# Mutating a nanobody against a DUF2535 family protein

Target, a DUF2535 family protein from Bacillaceae: MLTKTIEFKSKYGRKVKISEVPVLKKDSPLYLRVNLRLHQFITKVMNHNEPKTIFSFREHLKRTTKWSEYEEIYQSEELKNNA

Starting nanobody binder, numbered sequentially along its chain: QVQLVESGGGLVQAGGSLRLSCVVSGSIDDVLFAGWYRQAPGKQRELVAAILFDGTTFYVDSVKGRFTISKDNAKKTVYLQMNSLKPEDTADYFCNLRFFDDDLSEVWGQGTQVTVSS

Backbone model:
Amino acid sequence: MLTKTIEFKSKYGRKVKISEVPVLKKDSPLYLRVNLRLHQFITKVMNHNEPKTIFSFREHLKRTTKWSEYEEIYQSEELKNNA
Amino acid sequence: QVQLVESGGGLVQAGGSLRLSCVVSGSIDDVLFAGWYRQAPGKQRELVAAILFDGTTFYVDSVKGRFTISKDNAKKTVYLQMNSLKPEDTADYFCNLRFFDDDLSEVWGQGTQVTVSS
């Protein structure tokens, strides 16, 4: 599986999910940058006090970063699905 | 495989204090966050407090101002200082770690019981 969903309880007691989290090996060139971006996104989700309970990490990266730097991670999923 | 061992629970009078410890017996590289959860009989496990690897902390409203989560990276330990304890805090308390590794692993301890008598 190239991506996974992680779940936890927010500080408001809601079960929240972060979807499309890439599974990366430690030697991936994007490992540290994705780790940092995920930490930042978890902080936002932990503080989220709205009814929304599912948050896409892929969409977060598209909105907040230079997407061309990250899109290769998700293109591998598309190639897998063309079998 | 990373293991978590909680300790420090027990019986305490209302208004008292306890300090819970969660000792990590493996690498803490690539930890996203650590948390303390609690579960009272017949209830779902709920978050109490969380600490991110960078030291950022979060608390549920019911414990804010009374509980403090902290970590000691050198000792590979996560703490929960619980002050002004109430009978409503009675529960099993569980330590949890989430990793940023190739499995996005989540690890739980076995729990430590806190009982607050009125």

All structures and binding outcomes here are computed predictions, not measurements.

## Design 1

Q: Binder L32 rests against target L38, H39 and I42, with a backbone hydrogen bond to H39. What does L to T at position 32 do?

A: It is predicted to weaken binding greatly, and no reliable pose emerges. Smaller, polar threonine probably covers this largely hydrophobic helix face poorly.

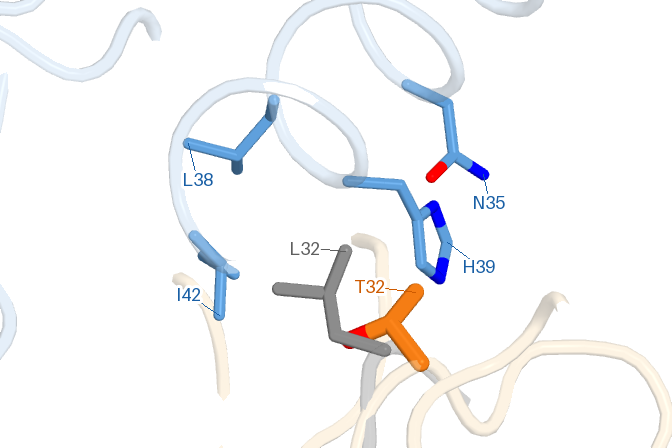
L to T at position 32, overlaid on the earlier pose, with the old side chain gray, the new one orange and target residues including L38, H39 and I42 blue. Each close-up shows one of several predicted models, with close polar atoms joined by dashes; the text counts only contacts that most of the models share.

## Design 2

Q: Binder D102 grazes target V23 and L24. How does D to I at position 102 fare?

A: Predicted binding is sharply reduced, and the binder's placement becomes uncertain. Despite its hydrophobic neighbours, this position may need a polar or acidic side chain.

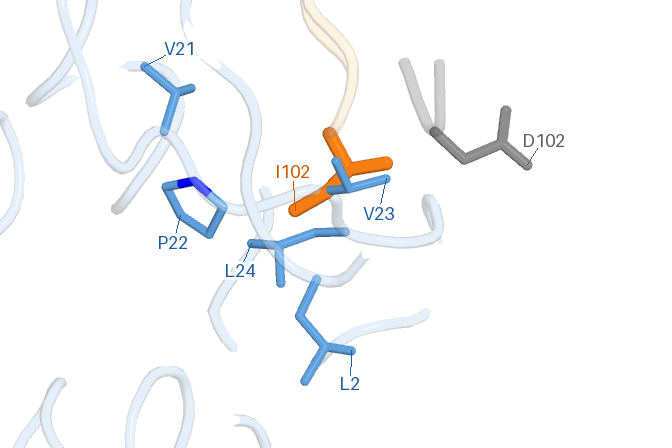
D to I at position 102, overlaid on the earlier pose near target V23 and L24.

## Design 3

Q: Binder E106 makes only faint contact with target E7. What follows from E to D at position 106?

A: The modelled interface deteriorates severely, leaving no dependable pose. That faint contact does not explain the loss.

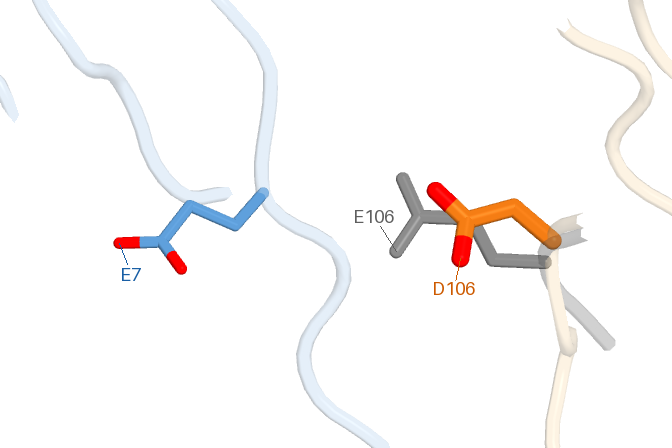
E to D at position 106, beside target E7.

## Design 4

Q: Binder A50 brushes target M46, while binder F100 lies against target Y31, V34, N35 and L38, with a backbone hydrogen bond to Y31. What about A to I at position 50 with F to V at position 100?

A: The pair is expected to reduce affinity greatly, and the complex cannot be modelled reliably. Lost aromatic packing or crowding by isoleucine could be responsible.

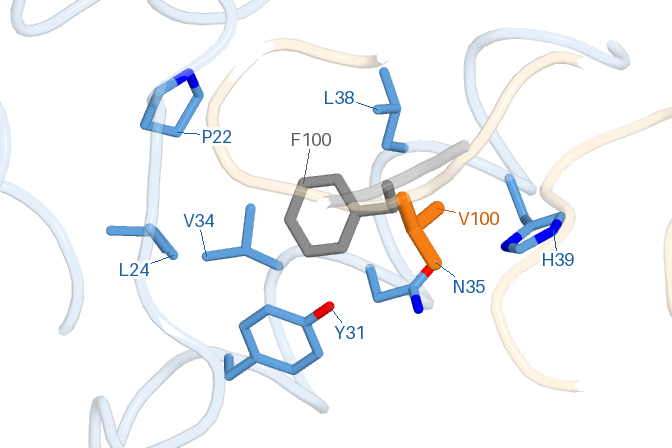
F to V at position 100, overlaid on the earlier pose near target Y31, V34, N35 and L38.

## Design 5

Q: In the starting binder, still the best design so far, D102 skims target V23 and L24. What does D to E at position 102 do?

A: It is predicted to strengthen binding and is carried forward. Binder E102 now meets target K25, and binder D103 gains a salt bridge to target K4. The longer acid probably reaches the positively charged K25 more easily.

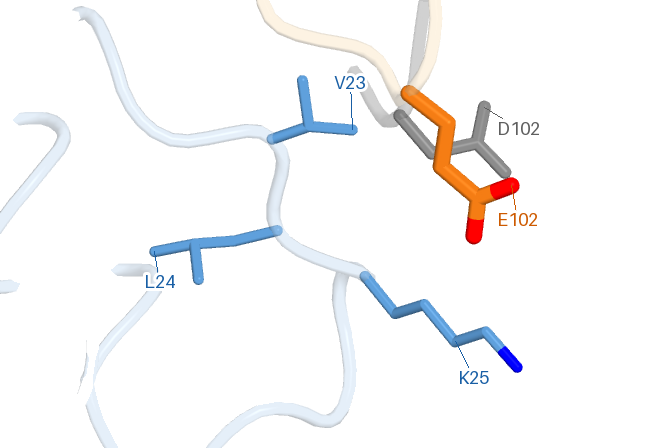
D to E at position 102, with target V23, L24 and K25.

## Design 6

Q: Binder D30 forms a salt bridge with target K26 and a hydrogen bond with target Y31; binder L52 contacts target H39 and I42. How does D to N at position 30 with L to I at position 52 fare?

A: Predicted binding is reduced. Binder I52 keeps both partners, but N30 only grazes target Y31. The lost salt bridge is a likely cause, though neither mutation is tested alone.

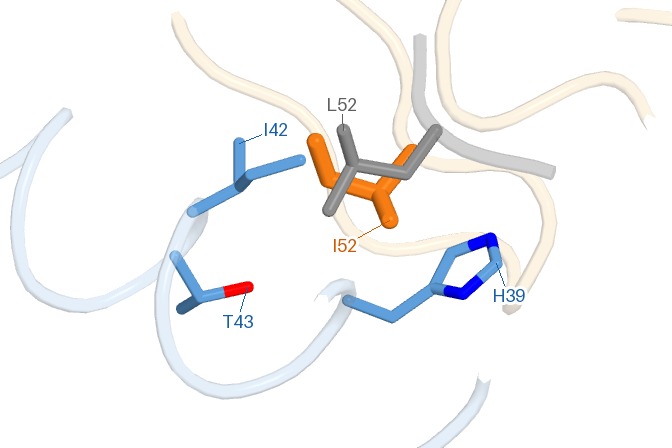
L to I at position 52, with target H39, I42 and T43.

## Design 7

Q: Binder R98 leans on target I6 and hydrogen-bonds to the backbone of target E7. What follows from R to H at position 98?

A: The modelled interface improves, and the mutation is kept. Binder H98 loses the I6 packing but retains the bond, while binder Y37 gains one to the backbone of target K9. Compact, mostly neutral histidine may suit this lysine-flanked strand better.

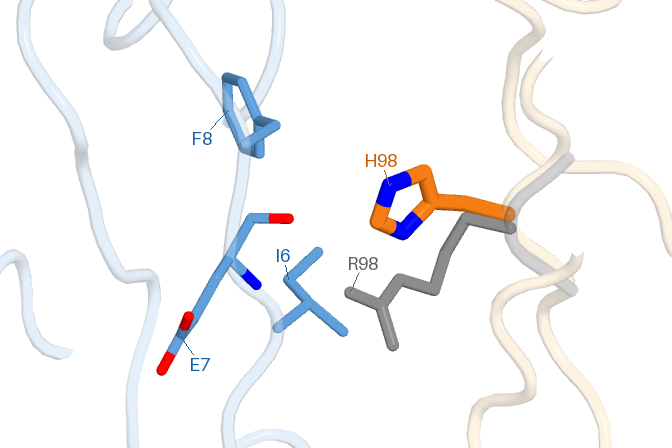
R to H at position 98, with target I6, E7 and F8.

## Design 8

Q: Binder L32 sits against target L38, H39 and I42, and binder F53 brushes H39. What about L to T at position 32 with F to L at position 53?

A: Predicted binding is greatly reduced, with no trustworthy pose. Threonine alone did likewise in design 1, so the effect at position 53 is unknown.

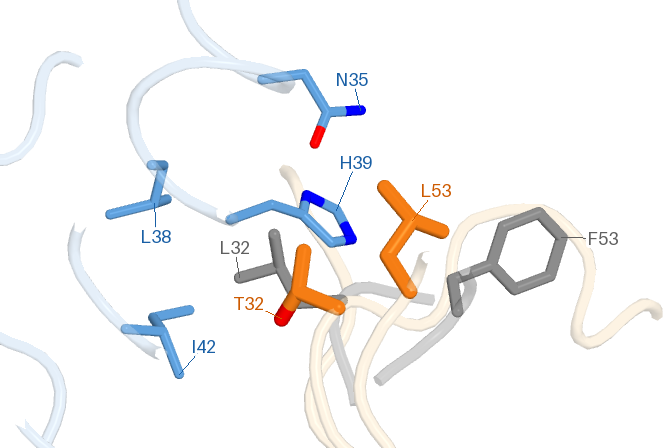
L to T at position 32 and F to L at position 53, overlaid on the earlier pose near target L38, H39 and I42.

## Design 9

Q: Binder F58 covers target T43, M46 and N47. What does F to R at position 58 do?

A: It is expected to reduce affinity sharply, and no clear binding arrangement remains. A charged, flexible side chain probably replaces the ring poorly against methionine.

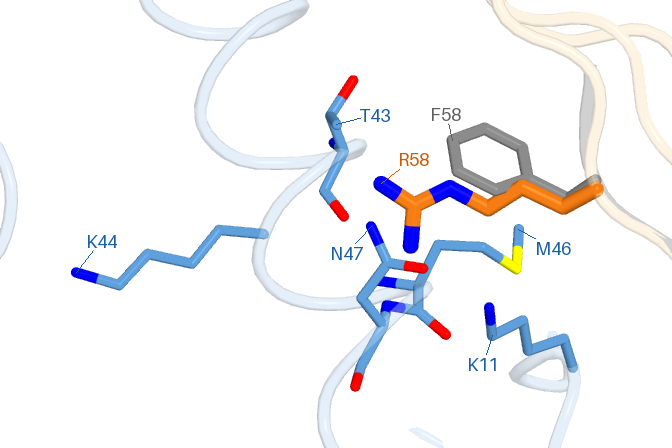
F to R at position 58, overlaid on the earlier pose near target T43, M46 and N47.

## Design 10

Q: Binder L52 touches target H39 and I42, and binder D103 forms a salt bridge with target K4. How does L to I at position 52 with D to P at position 103 fare?

A: The modelled interface deteriorates severely, and the pose is uncertain. Proline removes the charge and may distort the loop, although isoleucine could contribute.

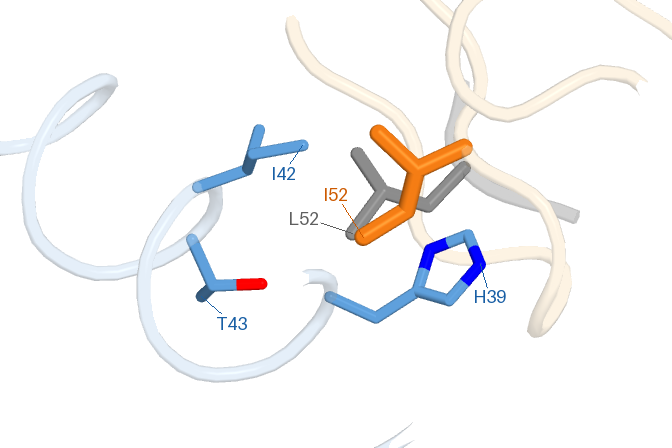
L to I at position 52, beside target H39, I42 and T43.

## Design 11

Q: Binder F58 lies over target T43, M46 and N47. What follows from F to M at position 58?

A: It is predicted to weaken binding greatly. Binder M58 keeps T43 and M46 but loses N47, and binder Y37 loses its hydrogen bond to target K9. Hydrophobicity alone seems insufficient; the flat ring probably matters.

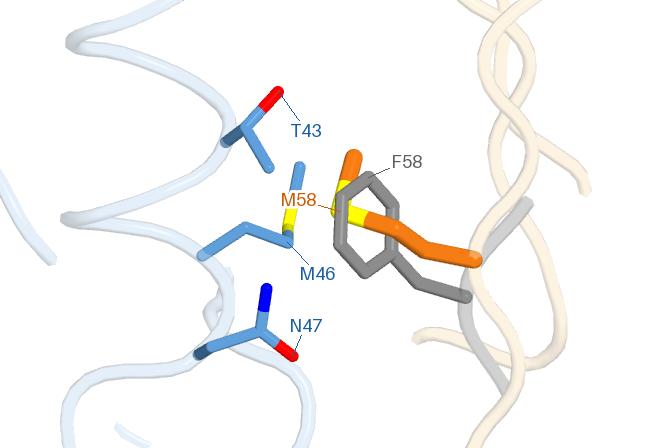
F to M at position 58, with target T43, M46 and N47.

## Design 12

Q: Binder L52 rests on target H39 and I42. What does L to G at position 52 do?

A: Predicted binding is sharply reduced, and the binder cannot be placed reliably. Glycine likely leaves a gap against the helix and loosens CDR2.

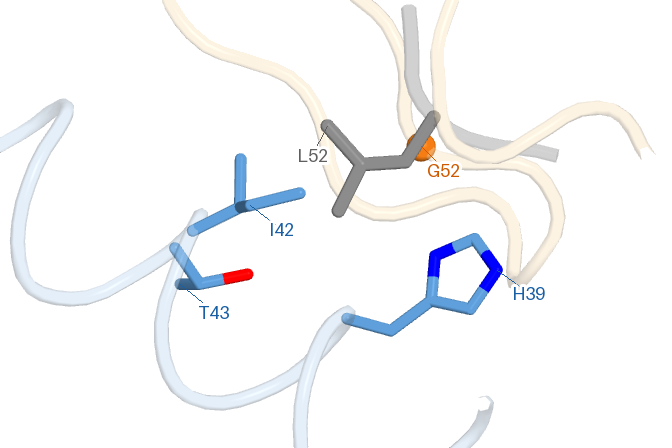
L to G at position 52, with target H39, I42 and T43.

## Design 13

Q: Binder F33 contacts target F8 and I42, and binder D103 pairs its charge with target K4. What about F to L at position 33 with D to Q at position 103?

A: Together they are expected to enhance affinity, and both are kept. Binder L33 retains only F8, while Q103 trades the salt bridge for a backbone hydrogen bond to K4. Binder D54 and L104 gain packing against target H39 and V23 respectively, though binder L32 loses its hydrogen bond. The surfaces may settle together better, but neither mutation can be credited alone.

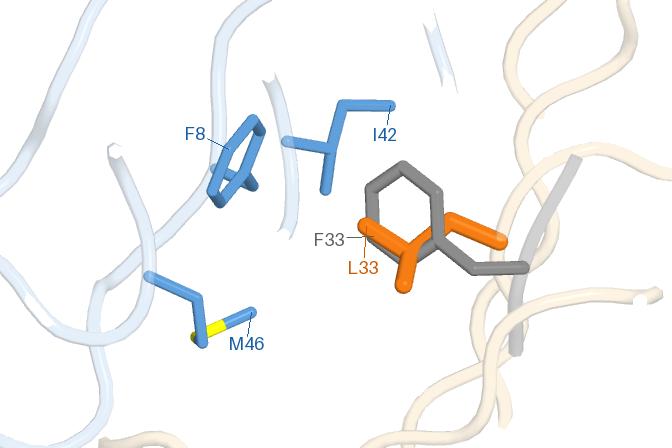
F to L at position 33, with target F8, I42 and M46.

## Design 14

Q: Binder D29 grazes target K26, and binder D101 grazes target V23 and L24. How does D to S at position 29 with D to L at position 101 fare?

A: The modelled interface deteriorates. Binder S29 has no stable contact, while L101 meets target L24, Y31, V34 and N35 and bonds backbone to backbone with L24. Binder F100 gains target H39 but loses V34 and its bond to Y31. Leucine may be displacing it, though removing the acids could also matter.

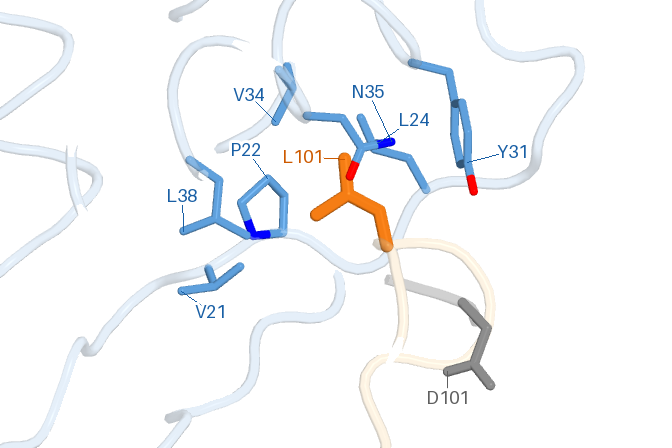
D to L at position 101, with target L24, Y31, V34 and N35.

## Design 15

Q: Binder F100 nestles among target Y31, V34, N35 and L38, its backbone bonded to Y31. What follows from F to L at position 100?

A: Predicted binding is greatly reduced. Binder L100 only skims target V21, N35 and L38. Binder Q103 loses its bond to target K4, and binder L104 loses target K4 and I6, suggesting that the ring anchors CDR3.

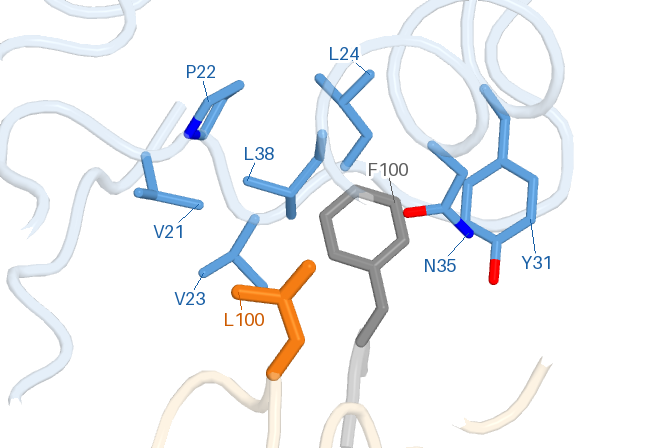
F to L at position 100, with target V21, Y31, N35 and L38.

## Design 16

Q: Binder E102 lies against target K25. What does E to W at position 102 do?

A: It is expected to reduce affinity greatly. Binder W102 contacts target V23 instead, and binder F99 gains a backbone hydrogen bond to target K4. However, binder F100 and Q103 lose their backbone bonds, and L104 leaves K4. Like isoleucine, hydrophobic tryptophan may pull the loop out of place.

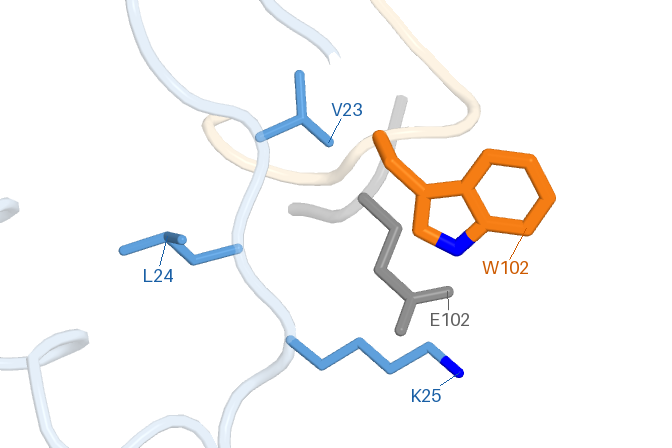
E to W at position 102, with target V23, L24 and K25.

## Design 17

Q: Binder F58 covers target T43 and M46, and binder H98 hydrogen-bonds to the backbone of target E7. What about F to N at position 58 with H to L at position 98?

A: The modelled interface deteriorates severely, without a credible pose. Asparagine lacks the ring and leucine's side chain cannot hydrogen-bond; either could explain it.

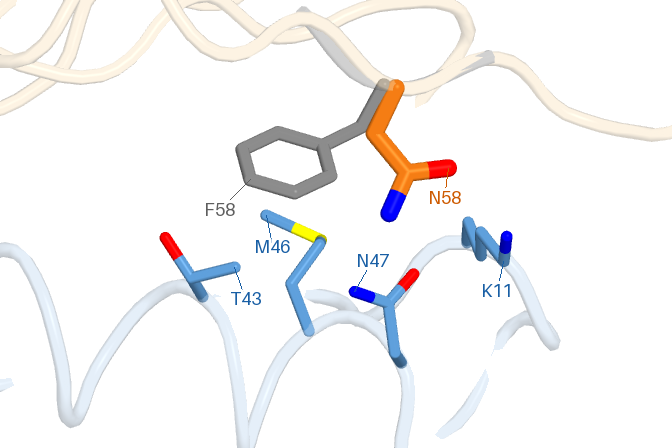
F to N at position 58, overlaid on the earlier pose near target T43, M46 and N47.

## What the target wants

Design 13 is the overall best, with predicted binding much improved over the start: QVQLVESGGGLVQAGGSLRLSCVVSGSIDDVLLAGWYRQAPGKQRELVAAILFDGTTFYVDSVKGRFTISKDNAKKTVYLQMNSLKPEDTADYFCNLHFFDEQLSEVWGQGTQVTVSS

It carries F to L at position 33, R to H at position 98, D to E at position 102 and D to Q at position 103.

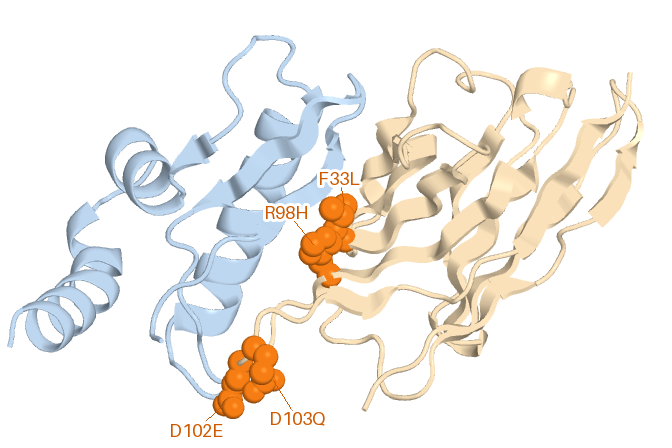
The final complex, with the target pale blue, the binder pale orange and side chains that differ from the start as orange spheres.

Against the target's helical face, the predictions favor leucines at binder positions 32 and 52 and phenylalanines at 58 and 100. Along the target strand, they favor hydrogen bonds from binder Y37 and H98, with binder L33 and L104 covering hydrophobic residues. Near target K26 and K25, they favor acids at binder positions 30 and 102, with glutamate preferred at 102. Position 103 can do without its charge, at least alongside L33.

The predictions discourage shrinking the helix-facing leucines, replacing the rings at 58 or 100, making 102 hydrophobic or shortening binder E106. They also suggest that new contacts may not pay when neighbouring residues lose theirs.